# Designing a minibinder against an NADPH-dependent FMN reductase-like domain-containing protein

Target sequence: MTKIAVLVGSLSRDSINKKLANNLESLMPEHVEIIYGRMDLPLFNYELESEFPQEARELKDVIEAADGVLLVSPEYNRTTTAVMKNAIDWASRPWGDNSFKGKPAGIVGASSGPLGTSQAQGHLRSVMVYLEAKLLGQPEVYLNGTTALDESGVVVEGSREFLQRYVDAFIAHVEAYK

Starting binder, 66 residues: KKRRILVDVIEVGDIRVLILRDDDDGSDDYYVLIRDSNGRWTERRVRASDYDDVLRRVLELLREAR

Backbone model:
Amino acid sequence: MTKIAVLVGSLSRDSINKKLANNLESLMPEHVEIIYGRMDLPLFNYELESEFPQEARELKDVIEAADGVLLVSPEYNRTTTAVMKNAIDWASRPWGDNSFKGKPAGIVGASSGPLGTSQAQGHLRSVMVYLEAKLLGQPEVYLNGTTALDESGVVVEGSREFLQRYVDAFIAHVEAYK
Amino acid sequence: KKRRILVDVIEVGDIRVLILRDDDDGSDDYYVLIRDSNGRWTERRVRASDYDDVLRRVLELLREAR
Repeated sequence: MTKIAVLVGSLSRDSINKKLANNLESLMPEHVEIIYGRMDLPLFNYELESEFPQEARELKDVIEAADGVLLVSPEYNRTTTAVMKNAIDWASRPWGDNSFKGKPAGIVGASSGPLGTSQAQGHLRSVMVYLEAKLLGQPEVYLNGTTALDESGVVVEGSREFLQRYVDAFIAHVEAYK
Repeated sequence: KKRRILVDVIEVGDIRVLILRDDDDGSDDYYVLIRDSNGRWTERRVRASDYDDVLRRVLELLREAR
């Protein structure tokens, strides 16, 4: 069994990136287990570390127990969302207890246009390298959700094979570190 | 199914236990993830009819991990 923690950088019920995560989940091999990380966390504040929020501790536990982590990021204002960054900040704390260190990781995203969250993903790669995650380098997924998803939020046939290649590469990357 | 839900987290000294179940109703299967004092994770599948039975099984697993 291979365990994947999936972190979706949106709290919206109809998020394009929740739809992307659902599509990626459906493409994963039978032996893969998925747990979604809880992303509705208090805003990170150093003062809260002495009374570490339970929901933030639970997120850290999910990431640490997983064999790999998949970041599914929207893009607001040319970077990742406050939701995603806040979750990363919590999971990197306390200092010396960084849940991403040595963790195989992937980054994907979908937007309402052709940029496909590419700027957000670039910033997230810099953050994940700093936190010493083991990032998958290729392939990259910059999905235009307006053309790649149908009205039901299901990936269209033309993009399905590409997403399947990503999933296969990501799982192989994770399993190489087990 | 492939999706798991976190049901509970239990901490006993340096041991941390995550209790997960499948994201479908009707399964009696729970998945108990245990982080030992060395930071190593192990998983056990537990079949239980109610949550009190899950907790009893977790206590048995913790005794075996000693």

All structures and binding changes described here were computed by prediction, and none was measured.

## 1. p.Arg16Gln

Compared with the reference (the best design so far, here the starting binder), p.Arg16Gln was a weaker predicted binder. Arg16, on the binder's second strand, had formed a salt bridge with target Asp61 and rested against target Arg57 despite their shared charge. Glutamine only grazed both. Losing the bond to Asp61 probably outweighed any relief from repulsion.

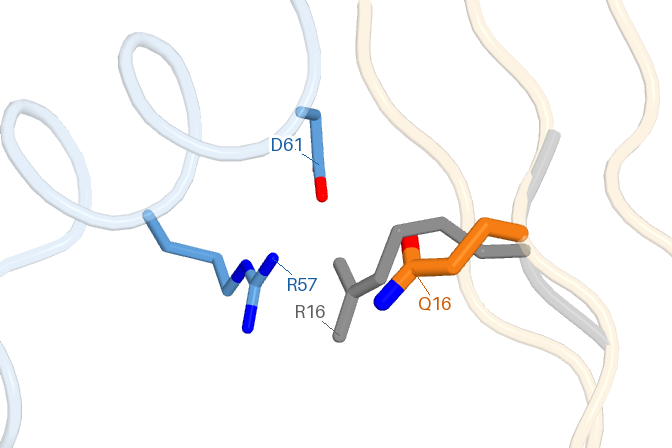
The p.Arg16Gln site, with the old side chain in gray, the new one in orange, and target Arg57 and Asp61 in blue. The close-ups each come from a single predicted structure, whose polar contacts are dashed; some don't hold up in repeat predictions, and the text doesn't count them.

## 2. p.Arg3Lys

For p.Arg3Lys, the predicted result was a loss of binding relative to the reference. Arg3, on the first strand, had made a hydrogen bond to target Asn22 and a salt bridge to Glu25 while lying against Tyr36. Lysine kept only the Tyr36 contact, although binder Leu20 newly met target Ile35. Charge alone seemed insufficient without arginine's longer reach and branched hydrogen-bonding tip.

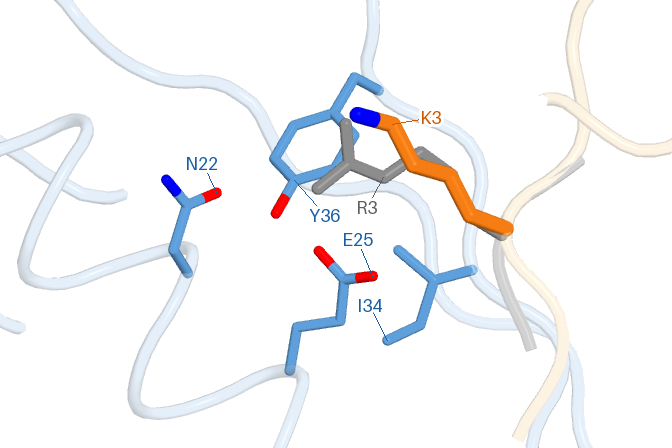
The p.Arg3Lys site with target Asn22, Glu25, Ile34 and Tyr36.

## 3. p.Lys1Ser

With p.Lys1Ser, the binder was predicted to bind better, and this variant became the reference. The terminal lysine had found no lasting partner. Serine hydrogen-bonded to the backbone of target Glu25, formed backbone-to-backbone bonds with Met28 and Pro29, and nestled against Met28, Val32 and Ile34. A small polar residue apparently let the chain end settle beside this target loop.

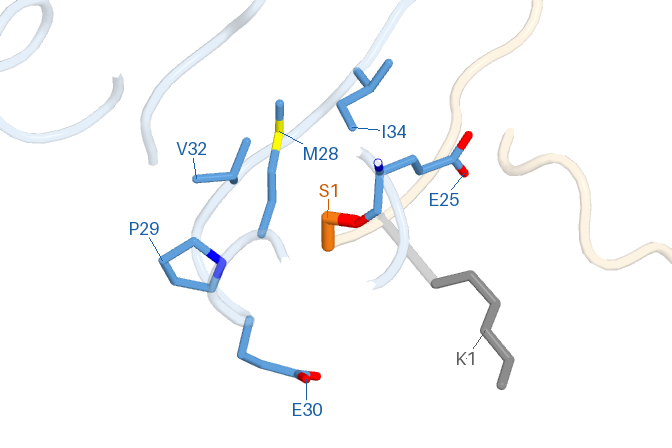
The p.Lys1Ser site, with the old binder laid onto the new pose, beside target Glu25, Met28, Pro29, Glu30, Val32 and Ile34.

## 4. p.Arg16Tyr

Relative to the reference, p.Arg16Tyr seemed to strongly disfavor complex formation in the model. The salt bridge to target Asp61 vanished, and tyrosine made only glancing contact with Asp61 and Arg57. Its large, rigid ring may have been unable to bring the hydroxyl into bonding position.

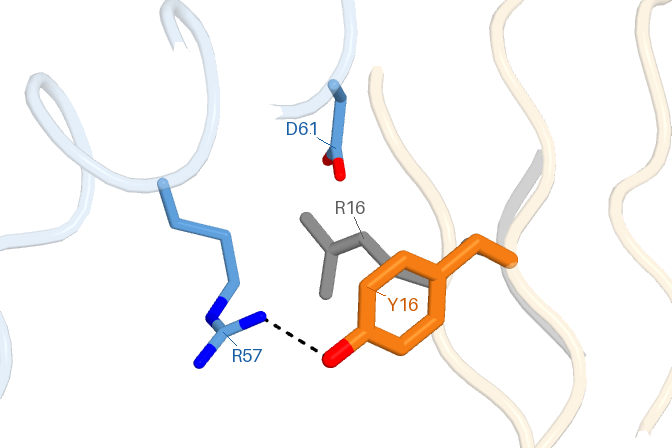
The p.Arg16Tyr site with target Arg57 and Asp61.

## 5. p.Arg3Met

The effect of p.Arg3Met on predicted binding was a large reduction. Like lysine, methionine kept the contact with target Tyr36 but lost Asn22 and Glu25. It also removed the positive charge near Glu25, which may explain why this loss was severe. Arg3 stayed.

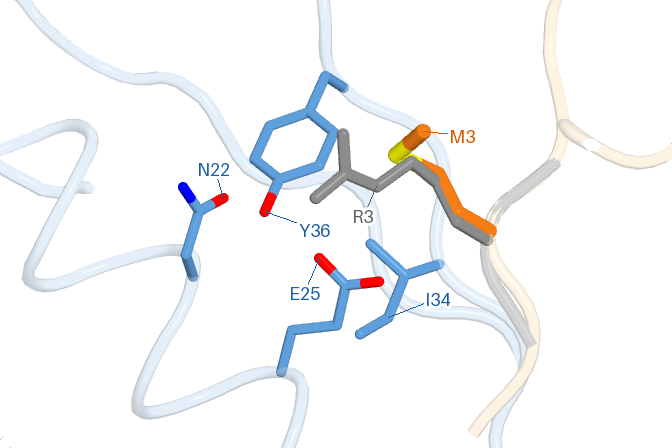
The p.Arg3Met site with target Asn22, Glu25, Ile34 and Tyr36.

## 6. p.Arg16Lys

As a variant of the reference, p.Arg16Lys was predicted to be about as effective a binder. Lysine preserved the salt bridge to target Asp61, while both the contact with Arg57 and the nearby opposing positive charges dropped out. Taken with glutamine and tyrosine, this suggested that the bond to Asp61 mattered most. The replacement was not carried forward.

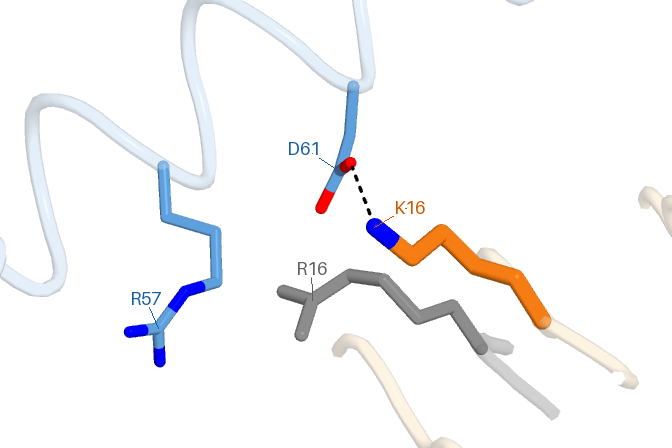
The p.Arg16Lys site with target Arg57 and Asp61.

## 7. p.Leu18Lys

For p.Leu18Lys, the result was a large loss of predicted binding. Leu18, on the second strand, had lain against target Asp61. With lysine there, the model could not place the binder reliably, so no new contacts could be read. A neighboring acid evidently did not guarantee room for a positive charge, perhaps because burying it was too costly.

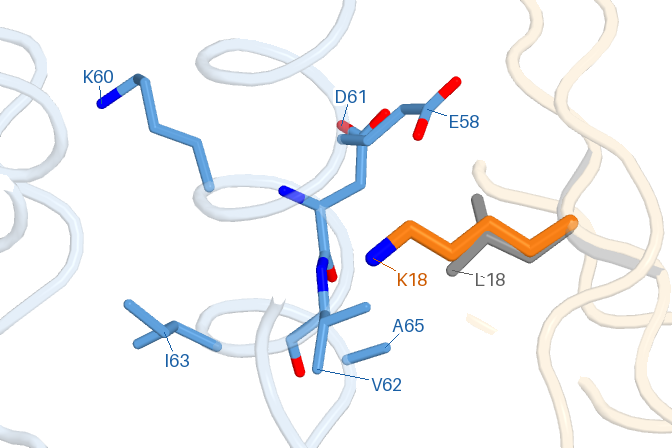
The p.Leu18Lys variant laid onto the earlier design's pose, with target Glu58, Lys60, Asp61, Val62, Ile63 and Ala65.

## 8. p.Val9Ser

Once p.Val9Ser was made, the binder was expected to bind better, giving a new reference. Val9, on the first strand, had only skimmed target Glu58 and Asp61. Serine sat against Glu58 and hydrogen-bonded to it and to Gln54, so a small hydroxyl seemed to suit this polar helix face.

Nearby, binder Leu18 gained contact with target Val62 and binder Trp41 with Asp61, while binder Arg16 lost its close fit against Asp61 but kept the salt bridge. This resettling may have contributed.

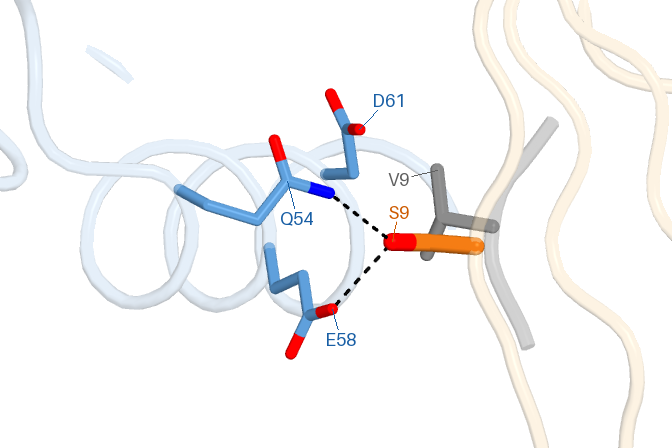
The p.Val9Ser site with target Gln54, Glu58 and Asp61.

## 9. p.Leu18Gln

In the prediction, p.Leu18Gln seemed to disfavor complex formation markedly relative to the reference. Glutamine touched target Asp61 and Val62 just as leucine had, but binder Ser9 lost its hydrogen bonds to Gln54 and Glu58. The same neighbors did not mean the same chemistry: a polar amide was probably a poor partner for nonpolar Val62.

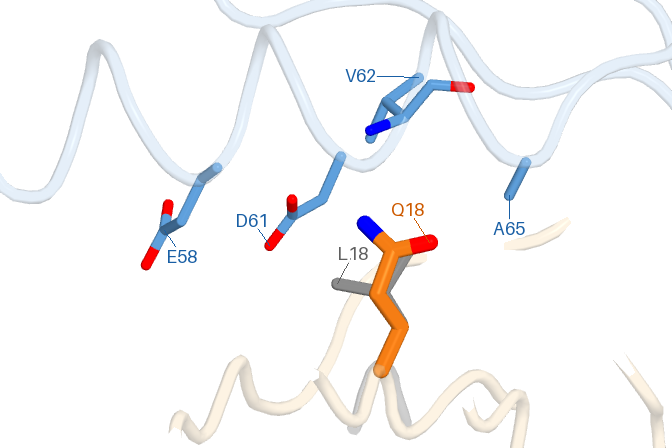
The p.Leu18Gln site with target Glu58, Asp61, Val62 and Ala65.

## 10. p.Leu33Ser

What p.Leu33Ser did to predicted binding was essentially nothing. Leu33, on the third strand, had leaned on target Lys3, which serine scarcely reached. Meanwhile, binder Arg16 regained its close fit against Asp61. The leucine contact appeared dispensable, but the reference was kept.

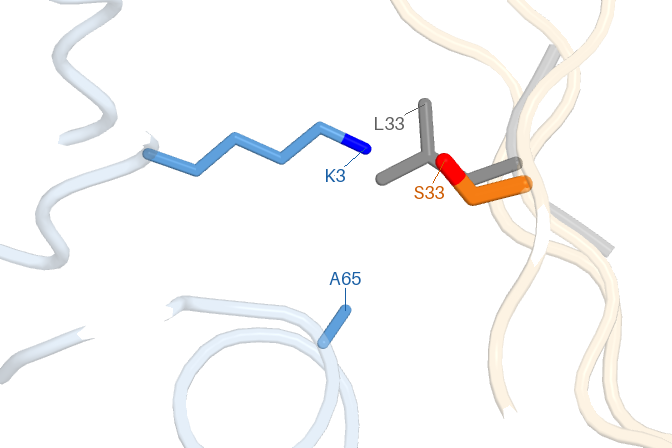
The p.Leu33Ser site with target Lys3 and Ala65.

## 11. p.Arg16His

The p.Arg16His variant was a stronger predicted binder and became the reference. Histidine lay against target Arg57 and Asp61 and exchanged the salt bridge for a hydrogen bond to Asp61. Being mostly neutral, it plausibly kept that partner without repelling Arg57, a combination that glutamine had not achieved.

Binder Glu11 also came against Arg57, though this put it near the similarly charged Asp61, and binder Ser9 lost its hydrogen bond to Glu58.

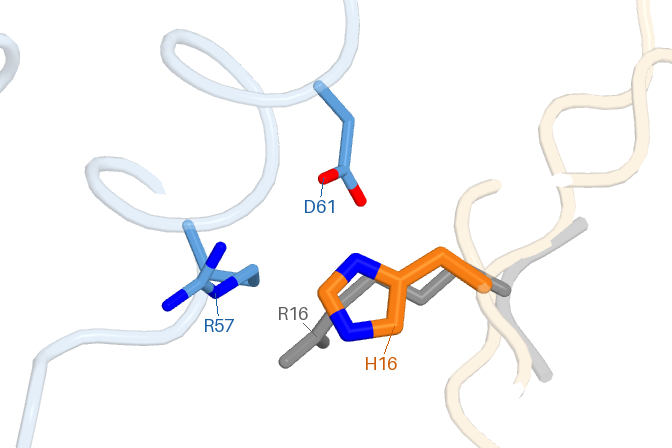
The p.Arg16His site with target Arg57 and Asp61.

## 12. p.Trp41Glu

For p.Trp41Glu, the computed result was a large loss relative to the reference. Trp41, on the fourth strand, had covered target Asp61, Glu64 and Ala65, whereas glutamate only brushed the last two. Binder His16 lost contact with Arg57 and binder Leu18 with Val62, although Ser9 gained a hydrogen bond to Asp61. Removing a broad ring and adding negative charge beside an acidic patch probably both hurt.

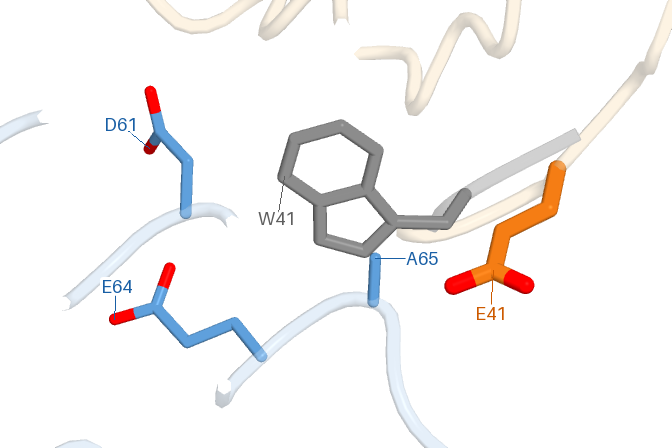
The p.Trp41Glu site with target Asp61, Glu64 and Ala65.

## 13. p.Leu6Ile

With p.Leu6Ile, the binder was predicted to bind about equally well. Leu6, on the first strand, had touched target Glu58. Isoleucine reached Ile35 and Val62 as well, and binder Glu11 no longer sat close to Asp61. These apparent advantages brought no clear gain, and leucine was retained.

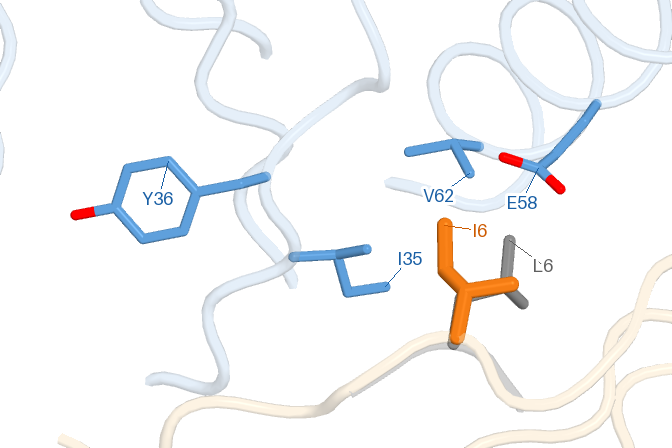
The p.Leu6Ile site with target Ile35, Tyr36, Glu58 and Val62.

## 14. p.Leu18Tyr

Relative to the reference, p.Leu18Tyr seemed to greatly disfavor the modelled complex. Tyrosine hydrogen-bonded to target Asp61 and touched Glu58 but gave up Val62. Binder Ser9 also lost contact with Glu58, and binder Glu11 with Arg57. Together, the lysine, glutamine and tyrosine results suggested a need for a moderately sized nonpolar side chain here.

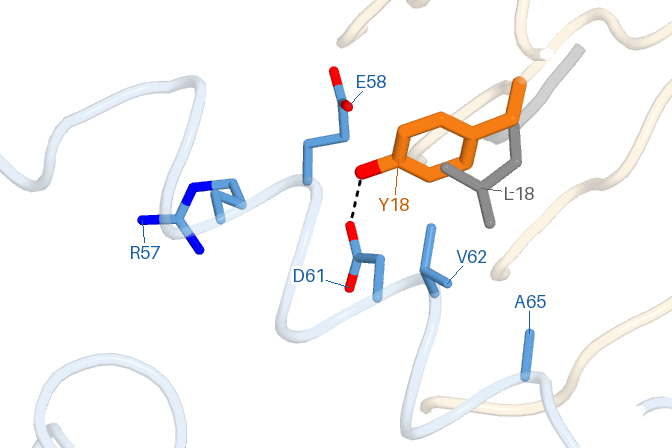
The p.Leu18Tyr site with target Arg57, Glu58, Asp61, Val62 and Ala65.

## 15. p.Asp28Asn

The p.Asp28Asn replacement did essentially nothing to predicted binding and was not kept. Neither residue in this binder loop engaged the target consistently, which probably explained why removing the charge mattered little. Binder Glu11 again ceased to lie close to target Asp61, without evident benefit.

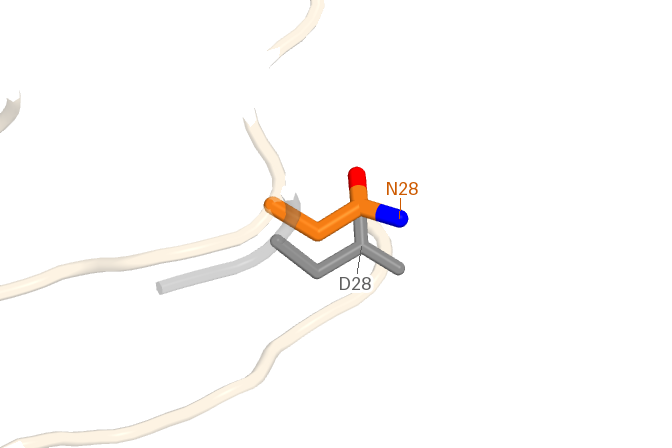
The p.Asp28Asn site, with no target residue near enough to be drawn.

## 16. p.Leu6Tyr

As a variant of the reference, p.Leu6Tyr was a weaker binder in the prediction. Tyrosine kept the contact with target Glu58, but binder Ser9 lost its hold on that residue, hydrogen-bonding to Asp61, and binder His16 fitted less closely against Asp61. Since isoleucine had been tolerated, the bulkier ring may have unsettled its neighbors.

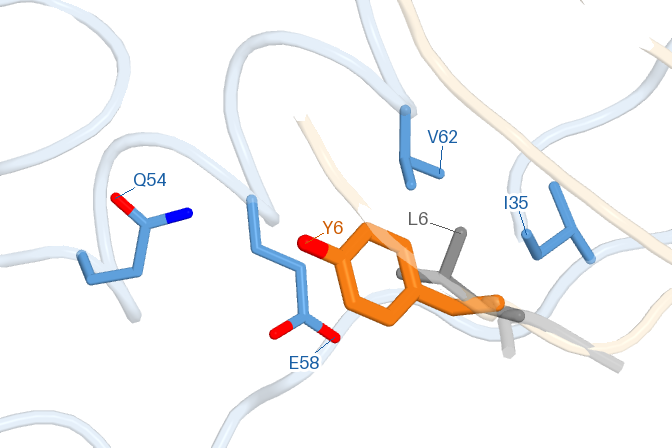
The p.Leu6Tyr site with target Ile35, Gln54, Glu58 and Val62.

## 17. p.Asp23Ala

For p.Asp23Ala, predicted binding was on a par with the reference. This binder loop position had no persistent target contact before or after, so the interface apparently did not depend on its carboxylate. The reference was unchanged.

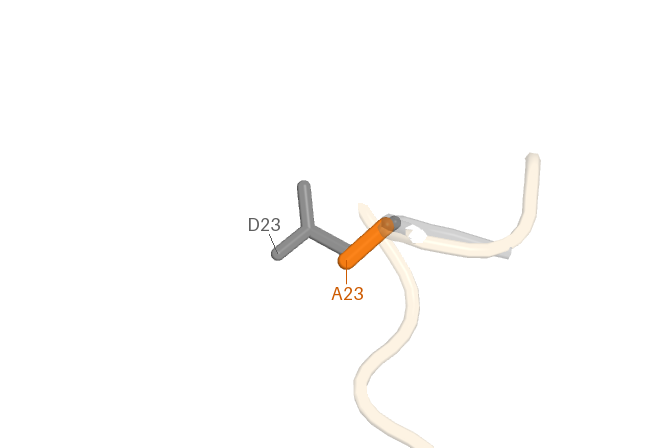
The p.Asp23Ala site, with no target residue near enough to be drawn.

## 18. p.Arg35Lys

With p.Arg35Lys, the binder was expected to bind about as well as the reference, and arginine was retained. Both residues at this third-strand position formed a salt bridge with target Glu64. Unlike at binder position 3, either positive side chain seemed adequate.

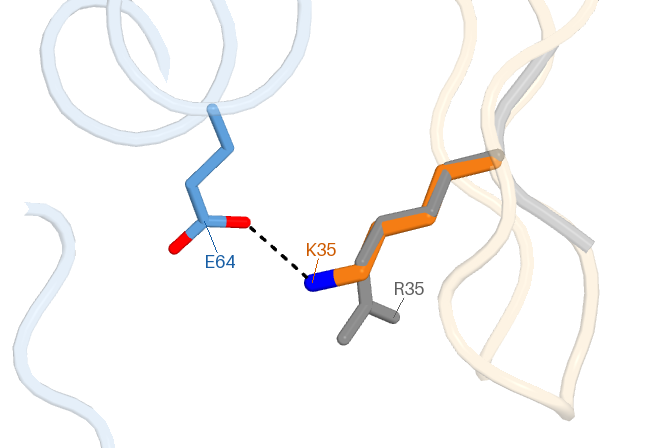
The p.Arg35Lys site with target Glu64.

## What the predictions favor against this target

The best design overall carried p.Lys1Ser + p.Val9Ser + p.Arg16His. It was predicted to bind far better than the starting binder, and its interface was modelled with confidence.

Final binder: SKRRILVDSIEVGDIHVLILRDDDDGSDDYYVLIRDSNGRWTERRVRASDYDDVLRRVLELLREAR

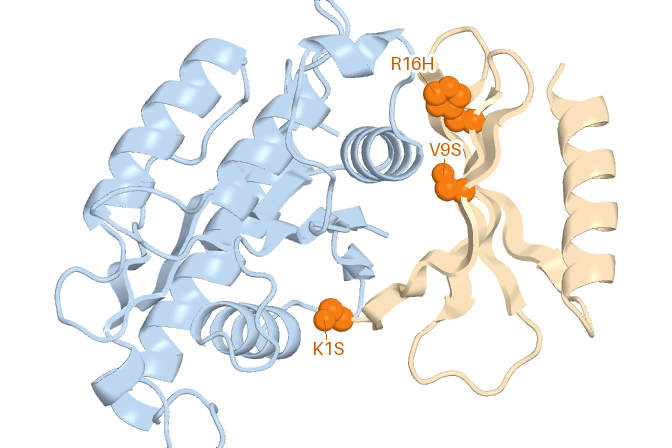
The whole final complex, with the target in pale blue, the binder in pale orange, and side chains that differ from the start as orange spheres.

At one end of the site, the predictions favored a binder strand paired with the target's own, through backbone hydrogen bonds from binder Lys2 and Arg4 to target Val32 and Ile34. A small serine at binder position 1 fitted beside target Met28 and Pro29. Position 3 favored arginine, which engaged target Asn22, Glu25 and Tyr36 together.

Along the target helix from Gln54 to Ala65, the predictions favored leucine at binder position 18 against Asp61 and Val62, and the broad ring of Trp41 over Asp61, Glu64 and Ala65. Position 16 needed a side chain that actually bonded to Asp61, with histidine the best tried. Serine was preferred to valine at position 9, although in the final model it simply rested against Glu58 without its earlier hydrogen bonds. Position 6 accepted leucine or isoleucine, and position 35 either arginine or lysine opposite target Glu64. Binder positions 23, 28 and 33 tolerated the replacements tried.

The predictions argued against lysine or methionine at binder position 3, tyrosine at 6, glutamine or tyrosine at 16, charged, polar or bulky residues at 18, and an acid at 41. Although this target helix was rich in charged residues, the modelled binding appeared to depend on well-fitting nonpolar side chains as well as on polar bonds.